# Mutating a minibinder against a Vibrio DUF4123 domain-containing protein

Target sequence: MNDSNVMMKHWLVVDTLRVPNAMDVLKSHCSVEQAFALYAGSALDYALDKSPMVVDLGSHREASLSCLLLPGFATSAVVFDVTESVSAQKWRSHLQSISLVEIDRQPMMVRFYTDAFWEAYAQGLNDSDKRVLLGDARAVNWLSSNQRLQTLPRPEGEIATPPYALTSSIFKH

Starting minibinder, 78 residues: LLSNKEWGIGAYERAIARLAEEGKATAEMIRAFKRPWERFRRRMTSKEIIPLEEFEAAYAALRQSFLEIFGVEPEEAD

Predicted complex (target, then binder):
């Protein structure tokens, strides 16, 4: 959607297994409006100390995307563009829902918060899976291996309801 | 801002630091935990889609290693 009047929040999700000091770095170099552990209150709550962090970087898109250039973040974080009307609770619920999905009837953890995930799968996702992964987000942004900004917009259509399954043929291996 | 516990950051690092502060974690013990931790990280970051059963097994092994090295659960040390 190209509505210039829509206010966006830029939500970063970062892999703390690869960047254990991620929050200290973000607090020092970025706007951090709110944050939570992805696994908190989810089926993966027992592993909370291994959780990615979900961070609201605010409404300044260029400043928010520049956080992907922090040491270790380019391979270990992505940024979702989410309309401001989506509450933090709704966004948390969505991200928790896509962290654990069915693929071929097996529960699979998806590390959607890495550049490697989107580099591997973005071109092969069918529109249904794109809508599942992005939920209420308008787009997801990551840096390619040559540090160029990549963006995948959400296709038009209804957002699926959980529990989610991914069905693109690219996942059949 | 939410507490560090609610954010999930560094629970193992905090536990080790607390044990060291109390004289209950030696440099040797801390060094010994580096291998299980790095093995867990490598296993969990080697691919982007991981069977839940594989994650559960790897996490259980990491927790067991912490218990064997430090003699307490990480939650008890924190």
């Amino acid at each position: 959607m190209n509505d210039s009047n829509v206010m966006m929040k830029h939500w970063l999700v970062v892999d703390t297994l690869r960047v254990p000091n991620a929050m200290d770095v973000l607090k020092s170099h970025c706007s951090v409006e709110q944050a939570f552990a992805l696994y908190a209150g989810s089926a993966l709550d027992y592993a909370l100390d291994k959780s990615p962090m979900v961070v609201d970087l605010g409404s300044h898109r260029e400043a928010s995307l520049s956080c992907l250039l922090l040491p270790g973040f380019a391979t270990s974080a992505v940024v979702f563009d989410v309309t401001e009307s989506v509450s933090a609770q709704k966004w948390r619920s969505h991200l928790q829902s896509i962290s654990l999905v069915e693929i071929d009837r097996q529960p699979m953890m998806v590390r959607f918060y890495t550049d490697a995930f989107w580099e591997a799968y973005a071109q092969g996702l069918n529109d249904s899976d794109k809508r599942v992964l992005l939920g209420d987000a308008r787009a997801v942004n990551w840096l390619s291996s040559n540090q160029r900004l990549q963006t995948l917009p959400r296709p038009e259509g209804e957002i699926a309801t959980p529990p989610y399954a991914l069905t693109s043929s690219i996942f059949k291996h | 801002l939410l507490s560090n516990k609610e954010w999930g950051i560094g629970a193992y690092e905090r536990a080790i630091a607390r044990l060291a502060e109390e004289g209950k974690a030696t440099a040797e013990m801390i060094r010994a935990f580096k291998r299980p931790w790095e093995r867990f990280r490598r296993r969990m970051t080697s691919k982007e889609i991981i069977p839940l059963e594989e994650f559960e097994a790897a996490y259980a092994a990491l927790r067991q290693s912490f218990l064997e090295i430090f003699g307490v659960e990480p939650e008890e040390a924190d």

The target site included a strand around Met109 and Arg111, a hydrophobic patch around Ile103 and Tyr121, a loop carrying Tyr46, Asp49 and Lys50, and a surface around Met23 and Met53. Every structure and binding effect described here was computed, not measured.

Each candidate was built on the working design, the best so far, and compared with it. Mutated residues belong to the binder, and the residues they contact belong to the target.

## R41E + F55I

Arg41 packed against the target's Leu17, and Phe55 against Tyr46, Ala47 and Met109. The pair presumably made the binder inferior to the starting design. Glu41 made no lasting contact and Ile55 reached only Met109, so lost packing at either position could be responsible.

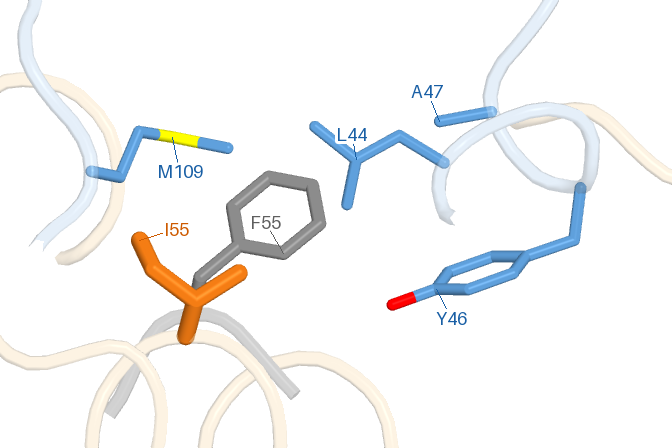
F55I near target Leu44, Tyr46, Ala47 and Met109, with the old side chain gray, the new one orange and target residues blue. The close-ups each come from a single predicted structure, whose polar contacts are dashed; only those that persist from model to model count as bonds in the text.

## E56Q

Glu56 only grazed the target's Tyr46. The mutation was predicted to be inconsequential. Gln56 grazed the same ring, suggesting that this peripheral charge mattered little.

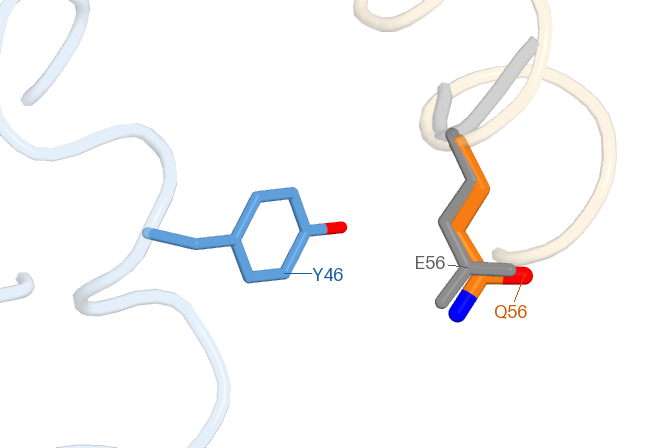
E56Q beside target Tyr46.

## A11M + I49G

Ala11 lay against the target's Asp49, while Ile49 contacted Ile103, Met108, Phe117, Tyr121 and Phe171. In the model, the pair seemed to hurt binding. Met11 kept its contact, but glycine, lacking a side chain, left the hydrophobic patch uncovered, which was the likelier cause.

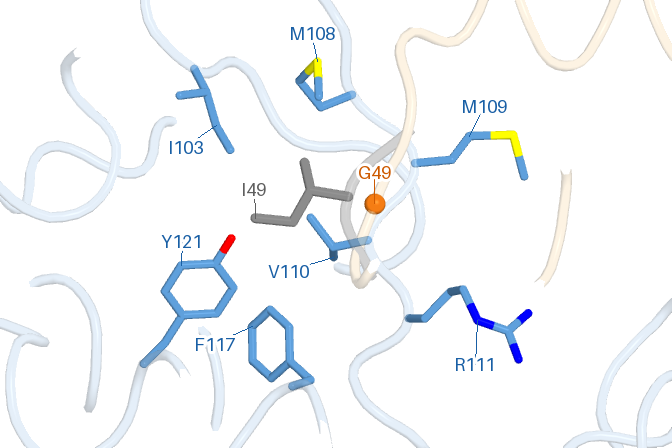
I49G among target Ile103, Met108, Arg111, Phe117 and Tyr121.

## E6Q

Glu6, in a binder loop, had no stable partner. Predicted binding stayed put. Gln6 found no partner either, so removing the charge apparently cost nothing.

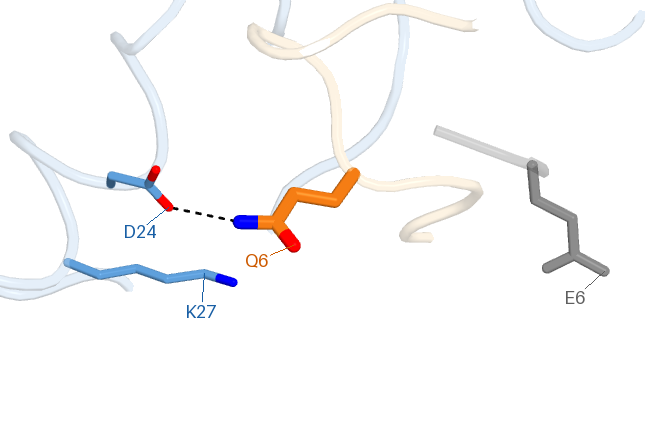
E6Q near target Asp24 and Lys27, with the old binder laid onto the new pose.

## K5I + E48K

Lys5 made no steady contact. Glu48 formed a salt bridge and a backbone hydrogen bond with the target's Arg111, hydrogen-bonded to Thr114 and touched Ala116 and Phe117. The candidate was expected to bind as before. Lys48 kept the backbone bond and extended to Ala120 and Tyr121, but lost the salt bridge and the Thr114 bond. New packing of Ile5 against Met23, Ala35 and Met53 may have compensated.

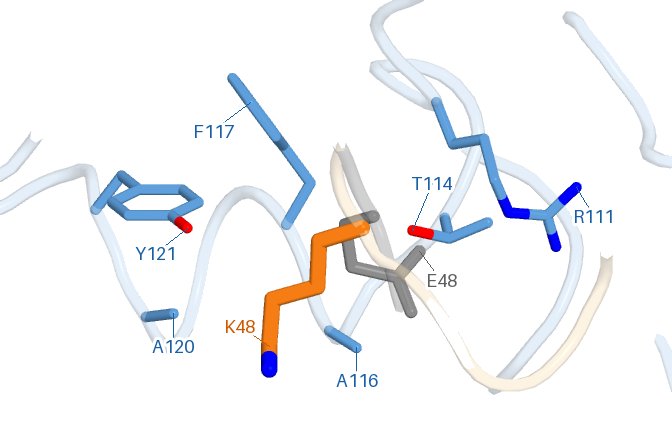
E48K near target Arg111, Thr114, Phe117 and Tyr121.

## I49W + P51W + F55V

Ile49 occupied the target's hydrophobic patch, Pro51 rested on Met108, and Phe55 covered Tyr46, Ala47 and Met109. This variant's predicted affinity was far lower. No reliable binding arrangement emerged, leaving no contacts to interpret. Two bulky tryptophans may have crowded the binder's short strand, although Val55 also removed an aromatic ring.

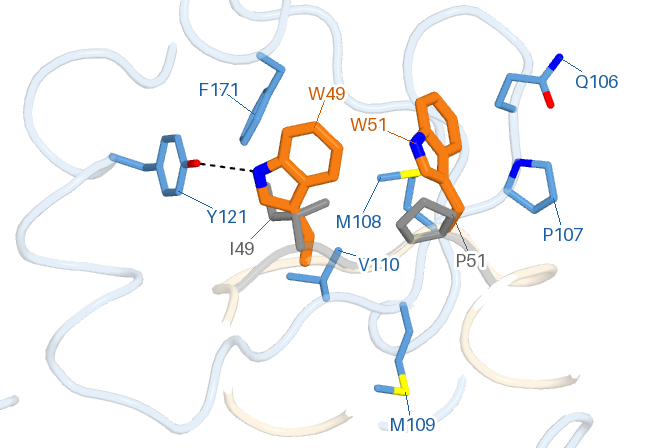
I49W + P51W near target Gln106, Met108, Tyr121 and Phe171.

## L1S + Y12M

Leu1 had no regular partner, and Tyr12 packed against the target's Asp49 and Lys50. The pair was predicted to be superior and became the working design. Ser1 remained free, while the Met12 backbone hydrogen-bonded to Asp49. The binder's Asn4 gained contacts with Pro20 and Met23, though its Tyr59 lost hydrogen bonds. The N-terminal region may have settled more favorably, but neither mutation was tested alone.

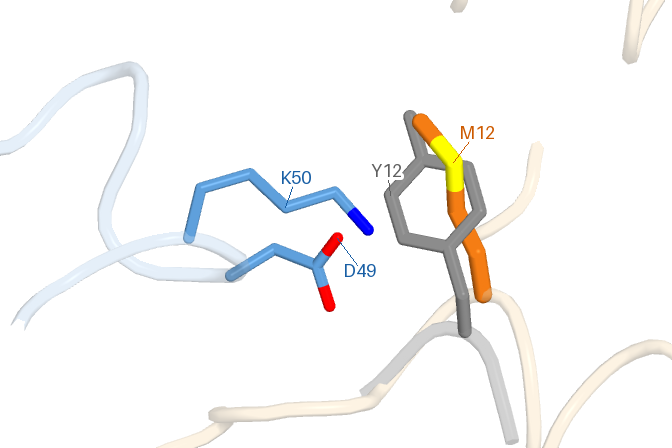
Y12M beside target Asp49 and Lys50.

## L2I + F55L + Y59H

Leu2 touched the target's Gln34. Phe55 and Tyr59 shared Tyr46 and Ala47, also reaching Met109 and Lys50, respectively. The combination was very harmful to predicted binding. The binder shifted, Ile2 lost contact, Leu55 gave up Ala47, and His59 merely brushed Tyr46. Shrinking both aromatic residues plausibly undermined the seating of the binder's third helix.

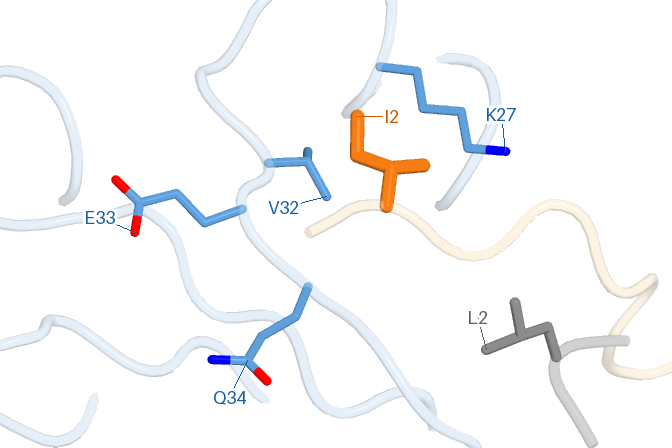
L2I near target Lys27, Val32, Glu33 and Gln34, with the old binder laid onto the new pose.

## R41Q + I50E + E56L

Arg41 lay against the target's Leu17, Ile50 paired its backbone with Met109, and Glu56 skimmed Tyr46. These mutations seemed to hurt modelled binding severely. Glu50 kept the pairing and added a salt bridge to Arg111, but the binder moved, Gln41 nearly left Leu17, and Leu56 had no partner. Glutamate suits a strand less well than isoleucine, which may have contributed.

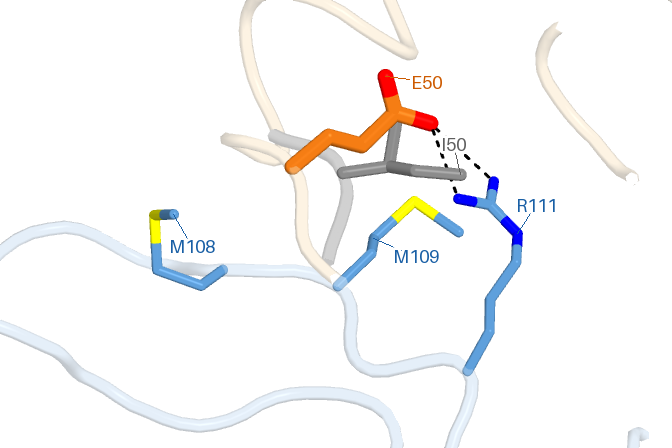
I50E beside target Met108, Met109 and Arg111.

## L2K

Leu2 rested against the target's Gln34. Computed binding held steady. Lys2 made no persistent contact, suggesting that this packing was dispensable.

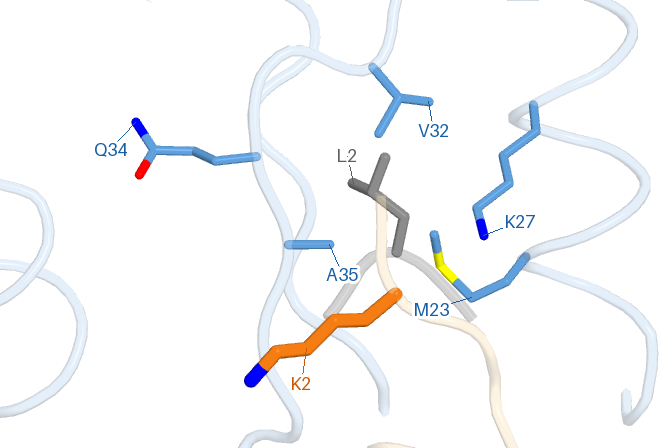
L2K near target Met23, Lys27, Gln34 and Ala35.

## M12E + E13M + L62F

The Met12 backbone bonded to the target's Asp49. Glu13 sat near that like charge while forming a salt bridge with Lys50, which Leu62 grazed. The candidate was expected to bind more loosely. Glu12 inherited both the bridge and the repulsion, Met13 lost contact, and Phe62 packed on Lys50. The binder's Gly10 lost its hydrogen bonds to Asp49, perhaps because the relocated acid disturbed this region.

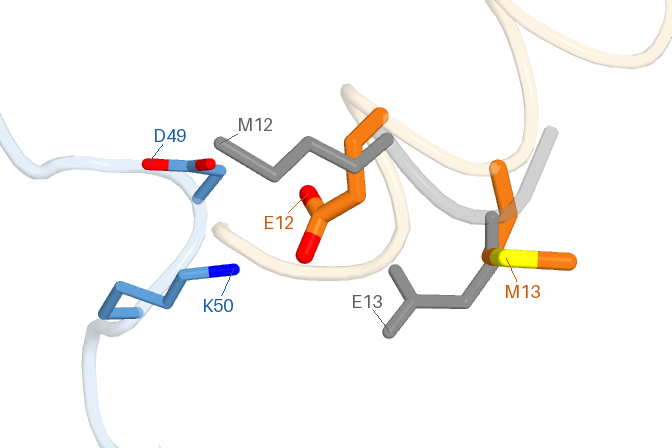
M12E + E13M beside target Asp49 and Lys50.

## W37D

Trp37, in the binder's second helix, packed against the target's Leu17 and Lys50. The variant's predicted affinity was higher, and W37D was carried forward. Asp37 formed a salt bridge with Lys50, while the binder's Glu13 gave up its own bridge and moved away from Asp49. A complementary charge apparently served the lysine better than a large ring did.

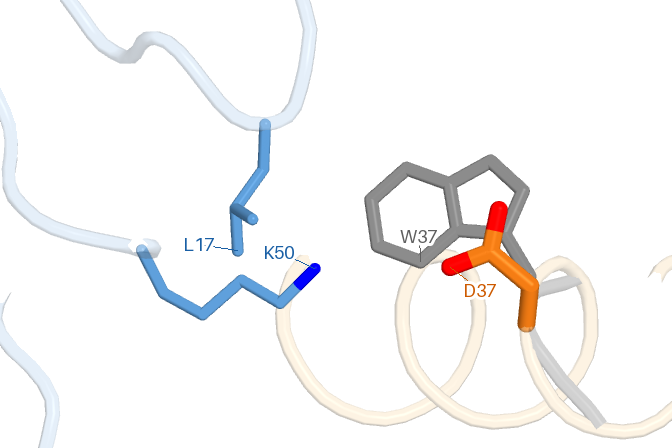
W37D near target Leu17 and Lys50.

## W7L + M12N

Trp7 spread across the target's Met23, Lys27, Ala35, Phe36 and Met53 and hydrogen-bonded to the Ala35 backbone. Met12 now only brushed Asp49 and Lys50. The prediction placed this pair below the working design. Asn12 hydrogen-bonded to Asp49, but Leu7 lost Lys27, Phe36 and the bond to Ala35. Leucine's smaller surface and lack of a side-chain donor probably contributed.

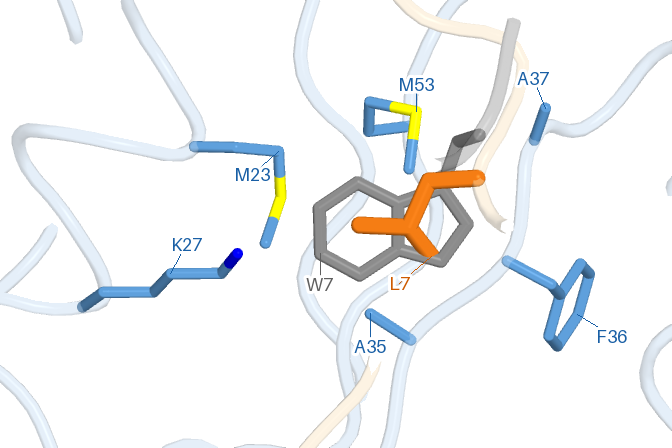
W7L among target Met23, Lys27, Ala35, Phe36 and Met53.

## M12L + L52V + Y59F

Met12 lightly touched the target's Asp49 and Lys50. Leu52 packed against Leu100, Pro107 and Met109, and Tyr59 against Tyr46, Ala47 and Lys50. The combination made no appreciable difference to predicted binding. Leu12 engaged Asp49, and Val52 exchanged Leu100 for Met108 while retaining the backbone bond to Pro107. Phe59 preserved the tyrosine's packing, suggesting that the hydroxyl was unnecessary.

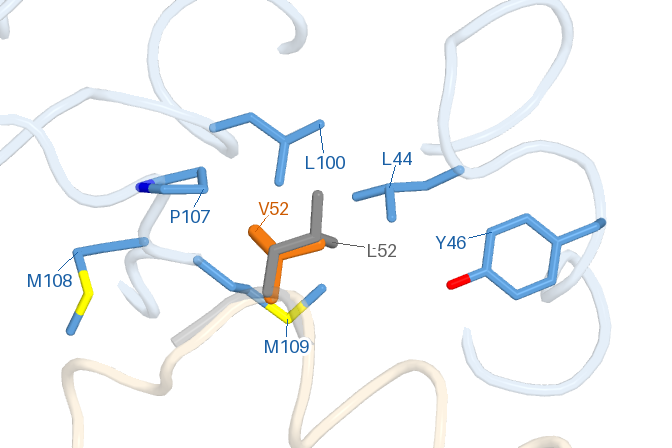
L52V near target Leu100, Pro107, Met108 and Met109.

## A11Q + E48D + I49L

Ala11 touched the target's Asp49, Glu48 bonded to Arg111 and Thr114, and Ile49 covered the hydrophobic patch. The combination seemed to help modelled binding and became the working design. Gln11 added a backbone hydrogen bond to Asp49. The shorter Asp48 retained the polar bonds and also packed against Arg111. Leu49 kept Ile103, Tyr121 and Phe171, trading Met108 and Phe117 for Val110. The fit may have become closer, but the individual contributions could not be separated.

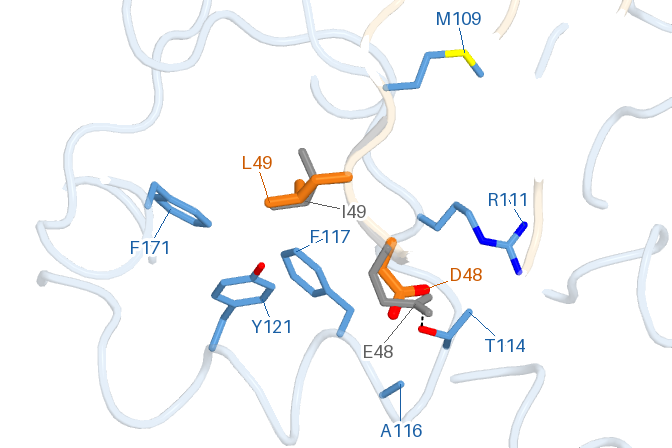
E48D + I49L near target Arg111, Thr114, Phe117, Tyr121 and Phe171.

## F40M

Phe40 lay against the target's Leu17 and Lys50. Predicted binding was essentially unchanged. Met40 reached both residues, so a flexible nonpolar chain appeared sufficient here.

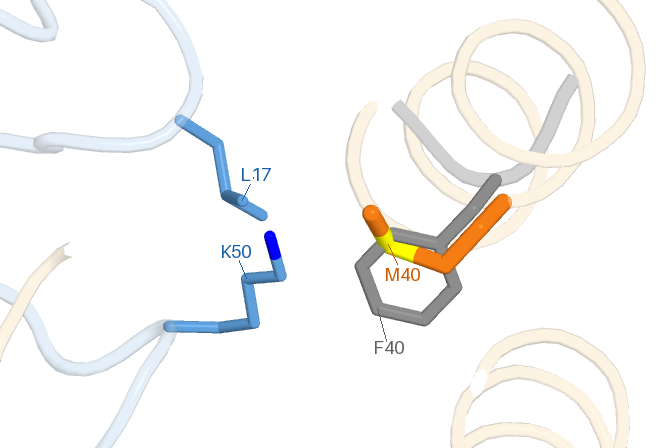
F40M beside target Leu17 and Lys50.

## W7Q

Trp7 covered the target's Met23, Lys27, Ala35 and Met53 and hydrogen-bonded to the Ala35 backbone. After the mutation, the binder was expected to bind more loosely. Gln7 bonded to the Ala37 backbone and touched Phe36 and Met53, but left Met23, Lys27 and Ala35. Together with the leucine variant, this suggested that the site favored tryptophan's combination of a broad ring and a hydrogen-bond donor.

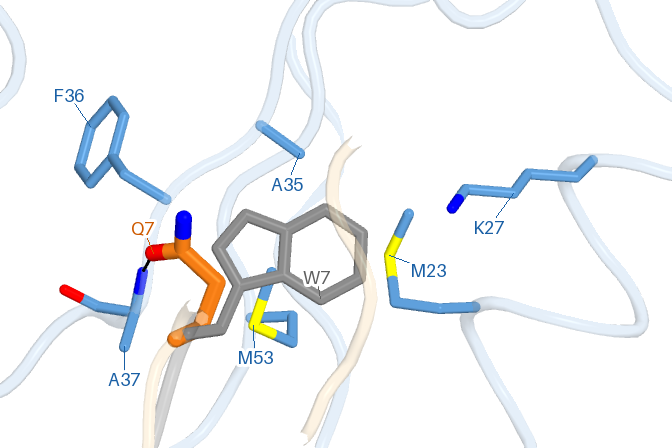
W7Q among target Met23, Lys27, Ala35, Phe36, Ala37 and Met53.

## The resulting design

The best design carried L1S + A11Q + Y12M + W37D + E48D + I49L. It was predicted to bind far better than the starting minibinder, with a confidently modelled interface.

Final sequence: SLSNKEWGIGQMERAIARLAEEGKATAEMIRAFKRPDERFRRRMTSKDLIPLEEFEAAYAALRQSFLEIFGVEPEEAD

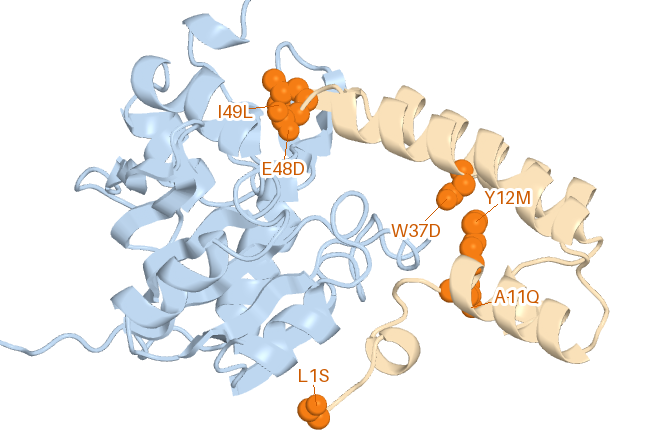
The final complex, with the target pale blue, the binder pale orange and side chains that differ from the start as orange spheres.

## What the target wants from a binder

The predictions favored binder residues 48, 50 and 52 pairing their backbones with the target's Arg111, Met109 and Pro107. Along this stretch, the best design had aspartate at 48 facing Arg111 and Thr114, and leucine at 49 against the hydrophobic patch. Medium aliphatic side chains suited 49 and 52, whereas candidates with glycine or tryptophan at 49 were predicted to bind less well.

Elsewhere, the clearest preferences were tryptophan at binder position 7, over the target's Met23 and Met53, and aspartate at 37, opposite Lys50. The models also favored backbone hydrogen bonds from positions 10 to 12 to the target's Asp49, and accepted phenylalanine or methionine at 40. Positions 2, 6 and 56 tolerated the single mutations tried.

On the less direct evidence of combined mutations, the predictions favored keeping Arg41, Ile50, Phe55 and a tyrosine or phenylalanine at 59 in the binder. They argued against an acid at 12, close to the target's Asp49, and against giving up nonpolar packing for a new polar contact unless, as at 37, the target offered a well-placed opposite charge.